Side-chain changes in a minibinder for an Actinomadura monooxygenase

The target is an antibiotic biosynthesis monooxygenase from Actinomadura, or possibly one domain of it. Its site is a mostly helical surface where charged and nonpolar side chains mix. The structures and all shifts in binding described here come from computation, not from measurement.

Target sequence: MALPEPPYIAVYITSILSDDLDGYDELNDQMVKLSEEQPGYLGRESLPGEGNEERVVIYWRDLESLKGWRLHPEHQVAMRAGRERYYTSYDIRVTRVEREYGFRRDPAG

Starting binder sequence: LIDPNGSPWVLVELPFPAVGEVVRQRVPRYLAPDVRDFYRQVTEELPPEEALRRFRLVLVLLLADYRRRNQ

Co-folded model of the target and the binder:
Amino acid sequence: MALPEPPYIAVYITSILSDDLDGYDELNDQMVKLSEEQPGYLGRESLPGEGNEERVVIYWRDLESLKGWRLHPEHQVAMRAGRERYYTSYDIRVTRVEREYGFRRDPAG
Amino acid sequence: LIDPNGSPWVLVELPFPAVGEVVRQRVPRYLAPDVRDFYRQVTEELPPEEALRRFRLVLVLLLADYRRRNQ
Repeated sequence: MALPEPPYIAVYITSILSDDLDGYDELNDQMVKLSEEQPGYLGRESLPGEGNEERVVIYWRDLESLKGWRLHPEHQVAMRAGRERYYTSYDIRVTRVEREYGFRRDPAG
Repeated sequence: LIDPNGSPWVLVELPFPAVGEVVRQRVPRYLAPDVRDFYRQVTEELPPEEALRRFRLVLVLLLADYRRRNQ
């Protein structure tokens, strides 16, 4: 996954799943596909979680793009289903990545 | 309209004055807070025509989801 030069938005989501997950995988897959079509979507990645915890980071070009997704009618209905049925809790942190840097060891040869 | 048998549905009437519209929809009582919250969000954060369009669509989808879950 290649992200643009900062700044951009990283949305950290940690969800605690309920015992009622009938239909969850299909709804989640639909929302992932829908989000990938939204203006300003940059990518997503799963983070390690324990037990019934799900953790994901979703990347957006800017806050305006994130607002478009937050207010998307299909997403809103899915979030309602999540609050009512699939999640016992979730935590969303909206952050702005100002700077990035890293290291990569060259492959042998 | 009110169900003579005391249905848990309520009528929401939510104006979009900048486009000359009022949306009137019966919704299950327990969903009314979410409907009103979404109304607030779209009217505060989007241009009026977009706010109306998204609001109407969320009502359709929300009610369709409600009907599927209660069959």

The site runs from K67 to R85 of the target. The 71-residue binder meets it with two helices and a loop, and the starting design serves as the current lead until a variant replaces it. All changes are made in the binder.

Round 1. L61, in the binder's second helix, rests against target P73 and E74. In the computational model, does L61Q tighten or loosen the complex?

Prediction: It loosens the complex and is set aside. The variant cannot be placed reliably on the target, so its contacts are unknown, but a polar amide may be a poor partner for the proline ring.

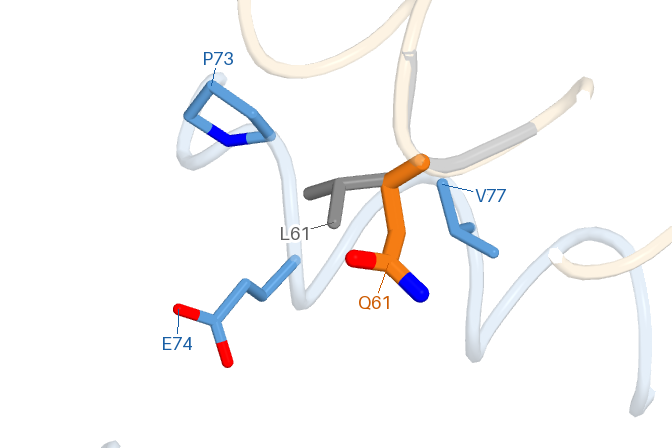
L61Q overlaid on the earlier design's pose, with the old side chain gray, the new one orange, and target P73, E74 and V77 blue. The close-ups each come from a single predicted structure, whose polar contacts are dashed; the discussion ignores those that don't recur across predictions.

Round 2. R69, in the second helix, forms a salt bridge with target E84 and lies near the similarly charged R85. Does R69D strengthen binding?

Prediction: No, modelled binding gets weaker, and R69 stays. No dependable pose emerges, though aspartate would presumably turn attraction to E84 into repulsion.

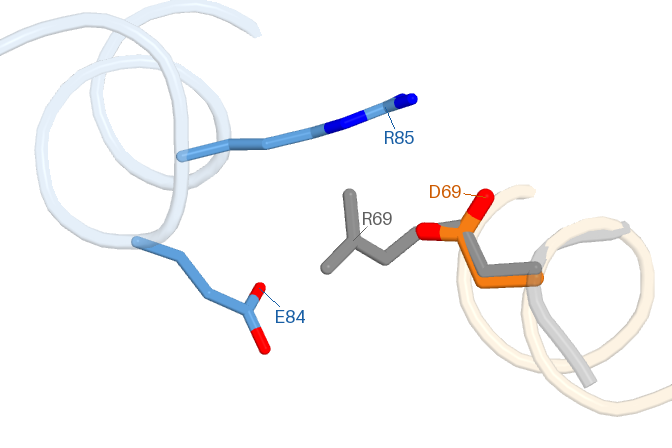
R69D overlaid on the earlier pose, beside target E84 and R85.

Round 3. Q41, in the first helix, hydrogen-bonds to target R70 and touches L71, while L57, in the second, lies against target P73. How does Q41D/L57M look for binding?

Prediction: Very promising: computed binding improves greatly, and this variant becomes the current lead. D41 only grazes L71, M57 still meets P73, and binder D65 leaves target V77. These contacts do not explain the gain, and neither change can be credited alone.

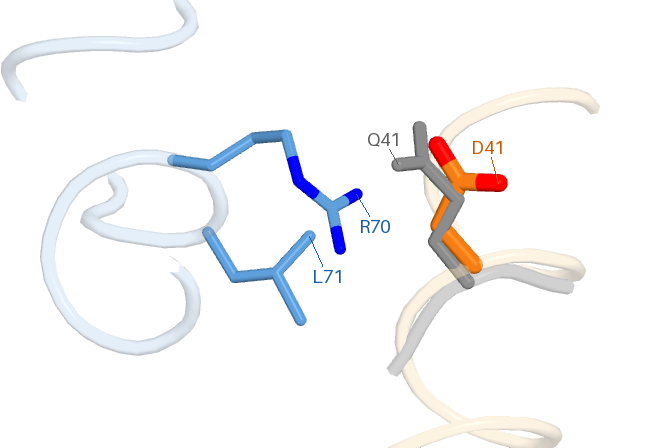
Q41D with target R70 and L71.

Round 4. D34, in the first helix, lies against target R80 and forms salt bridges with it and R83. R54, in the second, hydrogen-bonds to the target backbone at G68 and L71 and touches P73. What is the binding consequence of D34E/R54N?

Prediction: Reduced binding in the model, so neither change is kept. E34 preserves the salt bridges, and N54 retains L71 and P73 but misses G68. Asparagine's shorter reach may be responsible, although E34 could contribute.

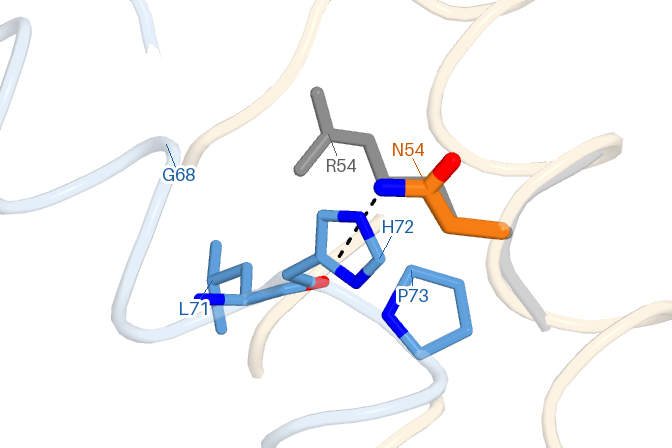
R54N with target G68, L71, H72 and P73.

Round 5. In the first helix, F38 sits against target L71 and Q76. Binder E45 touches target K67 and L71, makes a backbone hydrogen bond to K67 and pairs with R70. Does F38H/E45A tighten or loosen the modelled complex?

Prediction: It loosens the complex severely and is dropped. The binder's placement becomes uncertain. Weaker nonpolar packing and a missing salt bridge are both plausible causes.

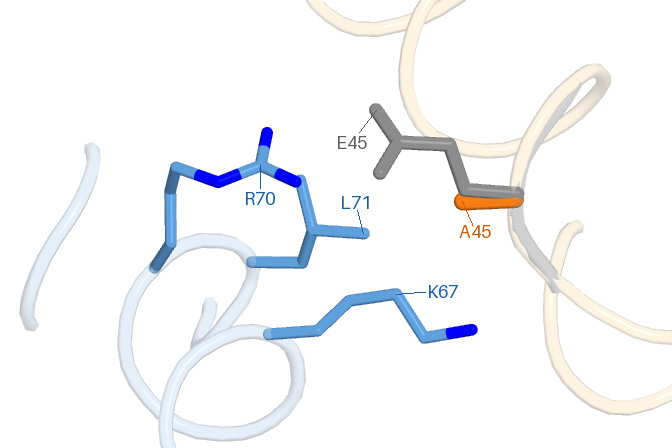
E45A overlaid on the earlier pose, beside target K67, R70 and L71.

Round 6. V58, in the second helix, touches target P73. Does V58F strengthen binding?

Prediction: Yes, computed binding is much stronger, and V58F joins Q41D/L57M in the current lead. F58 lies against target Q76 and V77, suggesting that its ring fills space valine could not reach. Binder D65 regains V77 as L61 and L62 lose it, and binder R69 sits near target R85.

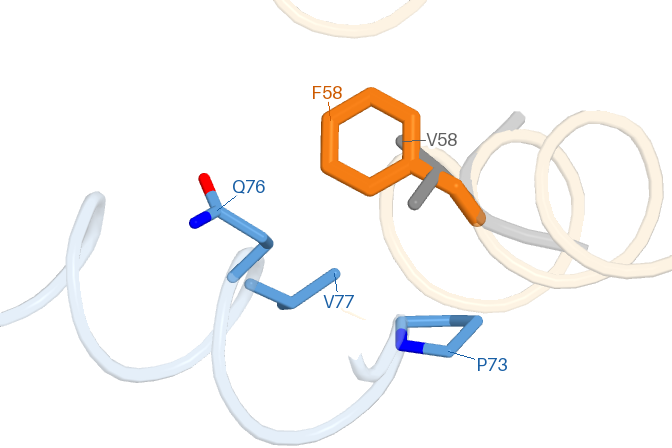
V58F with target P73, Q76 and V77.

Round 7. R26, in the binder's second strand, has no lasting target contact, while L61 touches target P73 and E74. How does R26W/L61V look for binding?

Prediction: Unremarkable, with modelled binding about the same and the current lead retained. W26 also stays off the target. V61 meets E74 and V77, binder F38 and F58 pick up P73, and binder L62 reaches V77, perhaps compensating for the smaller side chain.

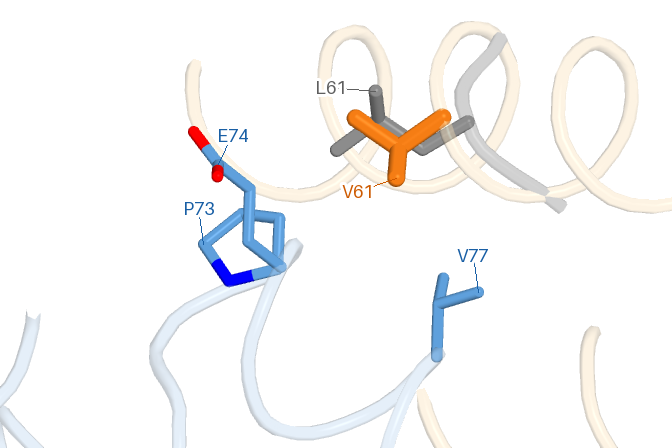
L61V with target P73, E74 and V77.

Round 8. L31, in the first helix, leans on target R80. What does L31Y mean for binding?

Prediction: Essentially unaltered binding, so L31 remains. Y31 also leans on R80, and either side chain can probably cover the arginine's hydrocarbon stem.

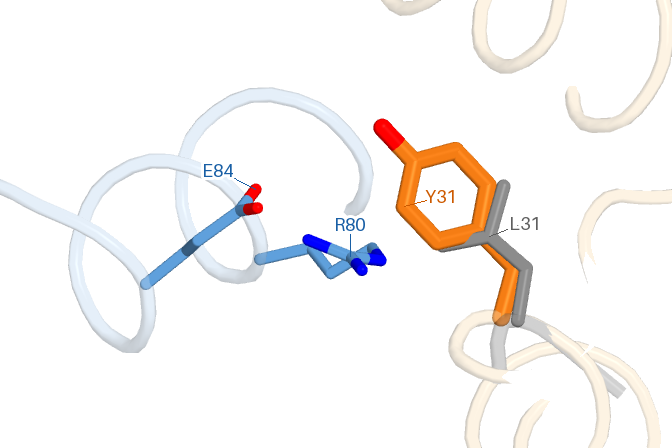
L31Y with target R80 and E84.

Round 9. Binder M57 and L61 both touch target P73, and L61 also meets E74. In the model, does M57L/L61F tighten or loosen the complex?

Prediction: Neither, and the current lead stands. L57 keeps P73, while F61 spans P73, E74 and V77. Binder F58 gains P73 and L62 gains V77, with no net benefit. The tolerated return to leucine hints that Q41D mattered in round 3, but F61 could be masking a loss.

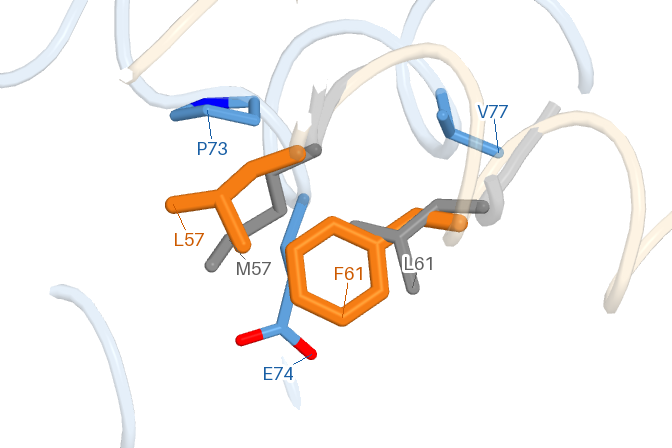
M57L/L61F with target P73, E74 and V77.

Round 10. Binder E45 engages target K67, R70 and L71, and binder R54 touches target P73 and bonds to the G68 and L71 backbone. Does E45L/R54G strengthen binding?

Prediction: No, computed binding gets far weaker, and the pair is discarded. L45 keeps the backbone bond to K67 and touches L71 but cannot pair with R70. G54 scarcely reaches P73. The lost polar interactions probably outweigh a new contact between binder D41 and L71, and glycine may also destabilize the helix.

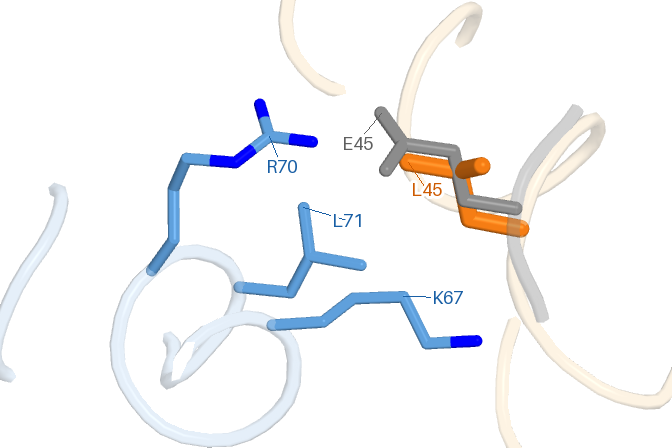
E45L with target K67, R70 and L71.

Round 11. Binder L61 covers target P73 and E74, and binder R69 pairs with target E84 near R85. How does L61N/R69E look for binding?

Prediction: Very poor; modelled binding deteriorates sharply, and the current lead is kept. There is no trustworthy pose to inspect, but the likely penalties of rounds 1 and 2, an amide at 61 and an acid at 69, may combine here.

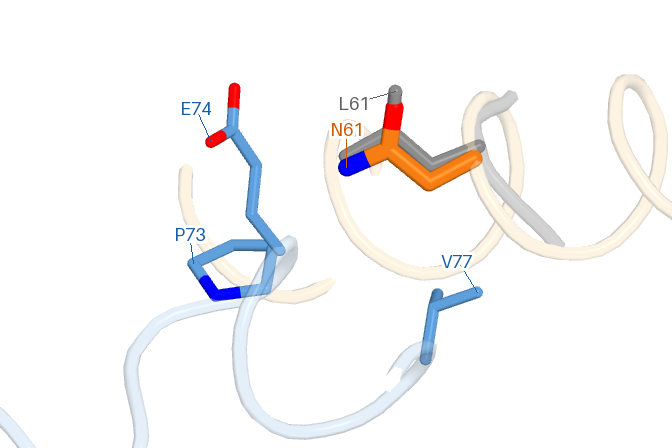
L61N overlaid on the earlier pose, beside target P73, E74 and V77.

Round 12. Binder R54 lies on target P73 while hydrogen-bonding to the backbone of G68 and L71. What is the binding consequence of R54I?

Prediction: Reduced binding in the model, so R54 stays. I54 keeps P73 but loses the hydrogen bonds, and binder Y30 leaves target R80. This single change suggests that nonpolar contact alone cannot replace arginine's hold on the backbone.

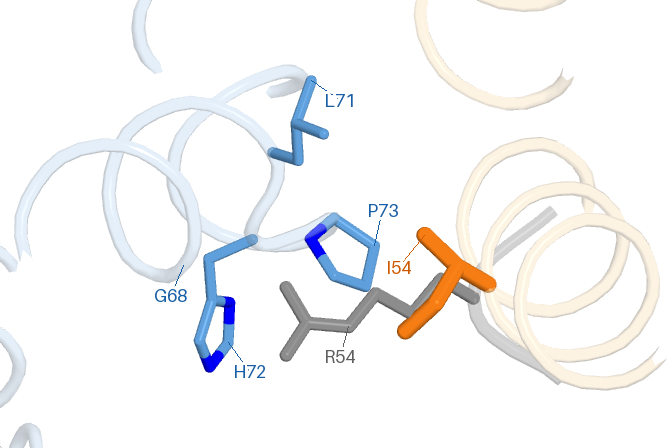
R54I with target G68, L71, H72 and P73.

Round 13. Binder M57 touches target P73, and its neighbour F58 covers target Q76 and V77. Does M57I/F58W tighten or loosen the computed complex?

Prediction: It loosens the complex and is not carried forward. Both new residues meet P73, with W58 leaving Q76 and V77. Binder Y30, L31 and D34 also stop packing against target R80. The bulky indole may shift the binder, though a role for isoleucine cannot be excluded.

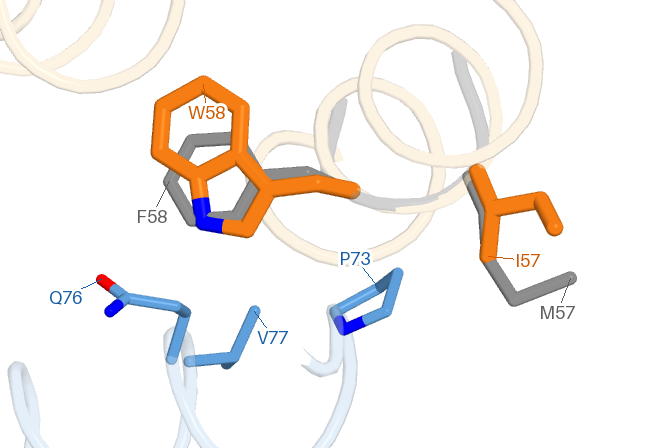
M57I/F58W with target P73, Q76 and V77.

Round 14. Binder F38 touches target L71 and Q76, and L46, in the loop between the binder's helices, also meets L71. Does F38Y/L46M strengthen binding?

Prediction: No, modelled binding stays about the same, as does the current lead. Both replacements preserve the old contacts, Y38 adds a hydrogen bond to the L71 backbone, and binder V42 reaches L71. The new bond may merely repay the cost of taking the hydroxyl out of water.

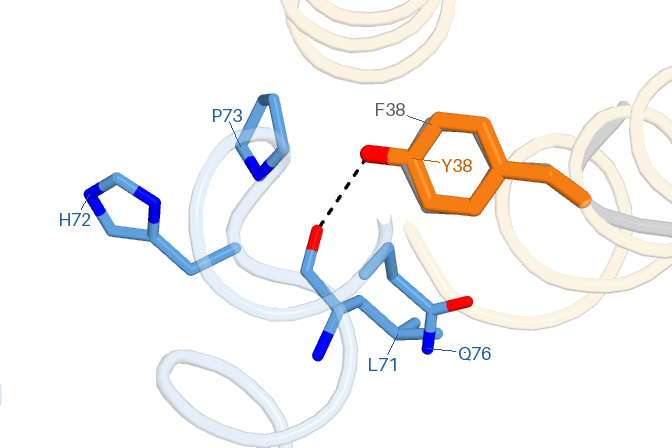
F38Y with target L71, H72, P73 and Q76.

Round 15. Binder L31 and D34 both rest on target R80, and D34 forms salt bridges with R80 and R83. How does L31Q/D34E look for binding?

Prediction: Very poor; computed binding falls steeply, and the variant is dropped. Q31 hardly contacts R80, while E34 keeps the salt bridges. Lost nonpolar cover for R80 is a likely factor, but D34E also appeared in the weaker variant of round 4 and may carry its own cost.

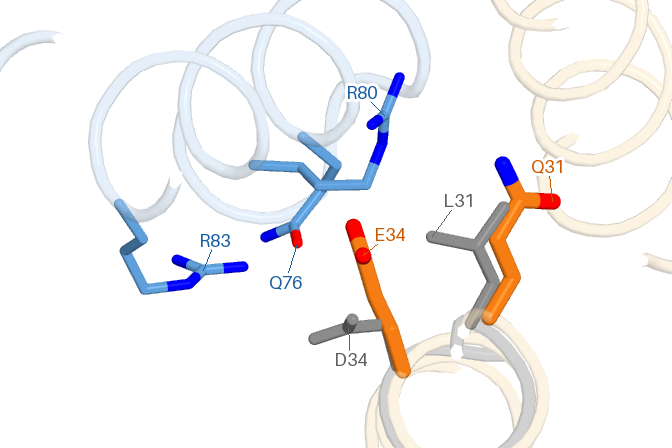
L31Q/D34E with target Q76, R80 and R83.

Round 16. Binder L61 sits against target P73 and E74. What does L61I mean for binding?

Prediction: Essentially unaltered binding, so L61 remains. I61 keeps those contacts and adds target V77, while binder F58 gains P73 and L62 gains V77. Nonpolar character seems to matter more here than exact shape.

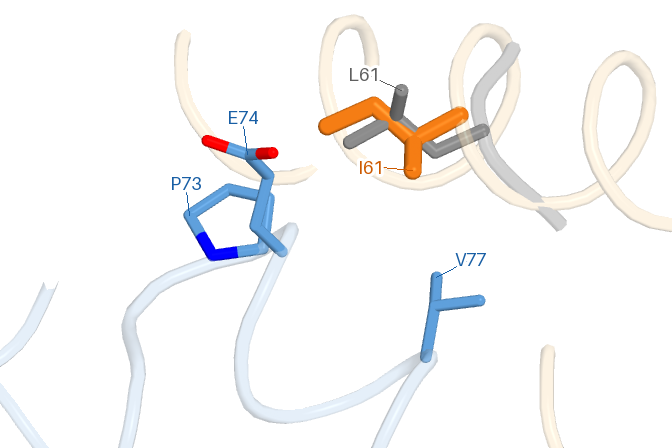
L61I with target P73, E74 and V77.

Round 17. The ring of binder F58 lies against target Q76 and V77. In the model, does F58Y tighten or loosen the complex?

Prediction: Neither, and F58 is retained. Y58 touches the same residues, so the six-membered ring probably does the work, with the hydroxyl simply tolerated.

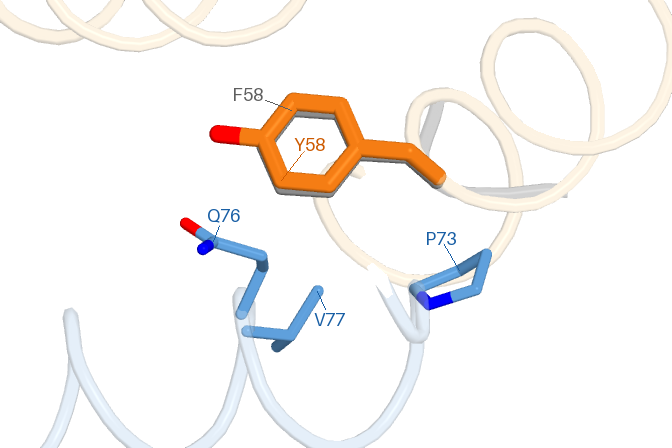
F58Y with target P73, Q76 and V77.

Round 18. Y30, in the first helix, touches target R80, and binder L46 touches target L71. Does Y30F/L46F strengthen binding?

Prediction: No, computed binding is about level, and the current lead stands. F30 only brushes R80, while F46 meets target K67 as well as L71. Binder E45 switches its salt bridge from target R70 to K67, and binder D34 loses its bridge to R83. Binder F38 and D41 gain target P73 and L71, respectively, so gains and losses may cancel.

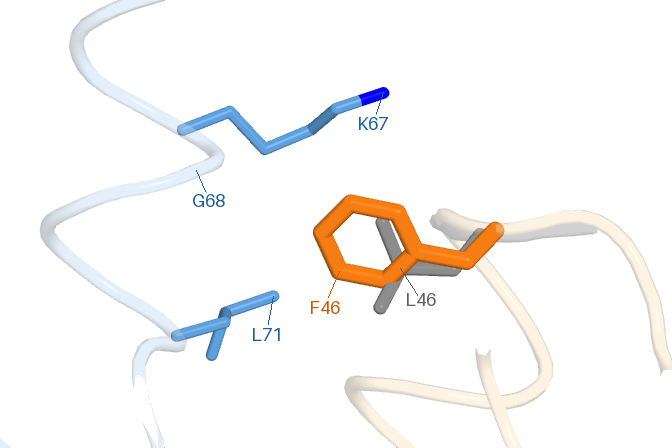
L46F with target K67, G68 and L71.

Round 19. Binder D34 pairs with target R80 and R83. What is the binding consequence of D34K?

Prediction: Greatly reduced binding in the model, so D34 stays. The variant has no reliable placement, but lysine would be expected to repel the arginines that aspartate attracts.

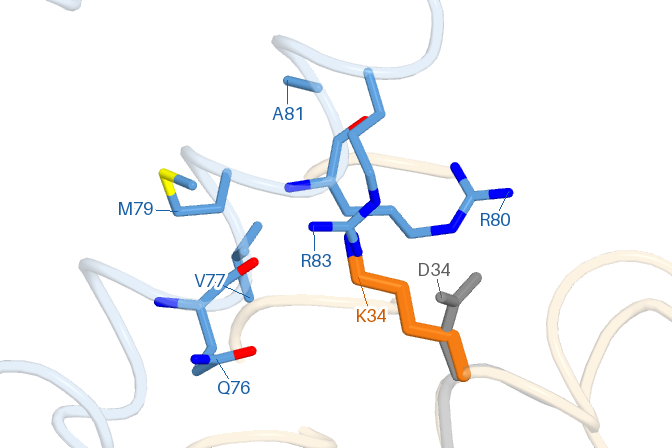
D34K overlaid on the earlier pose, with nearby target residues including R80 and R83.

The best design overall is Q41D/L57M/V58F, the variant from round 6, which is predicted to bind far better than the start.

Final binder sequence: LIDPNGSPWVLVELPFPAVGEVVRQRVPRYLAPDVRDFYRDVTEELPPEEALRRFRMFLVLLLADYRRRNQ

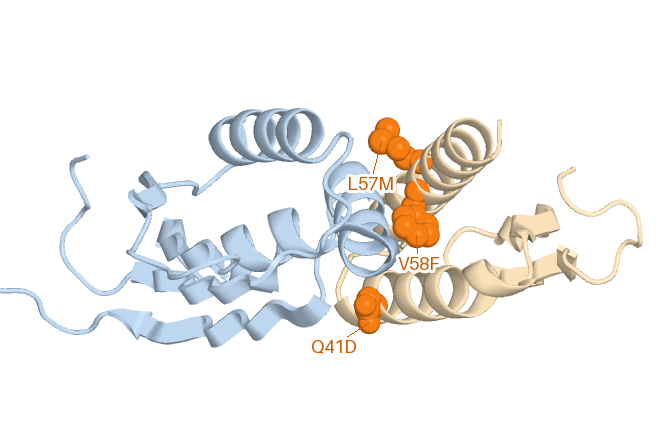
The whole final complex, with the target pale blue, the binder pale orange, and side chains that differ from the start as orange spheres.

The predictions favor a binder that covers the target's L71, P73, Q76 and V77 with largely nonpolar side chains. The clearest gain comes from phenylalanine at binder position 58, where tyrosine does about as well. Position 61 accepts leucine or isoleucine and, in paired changes, valine or phenylalanine. An aromatic ring at 38 and sizeable hydrophobic residues at 31 and 46 also suit the model. D41 and M57 are favored together, with their separate shares unresolved.

Around that patch, the predictions favor binder D34 facing target R80 and R83, binder R54 reaching the target backbone at G68 and L71, and binder R69 facing target E84. Binder E45, near target K67 and R70, looks worth keeping, although it is never changed alone. The things to avoid are reversed charges at 34 or 69, a polar amide at 61, and the loss of arginine's hydrogen bonds at 54. Glutamine at 31, glutamate at 34, histidine at 38, isoleucine at 57 and tryptophan at 58 also warrant caution, though that evidence comes only from paired changes.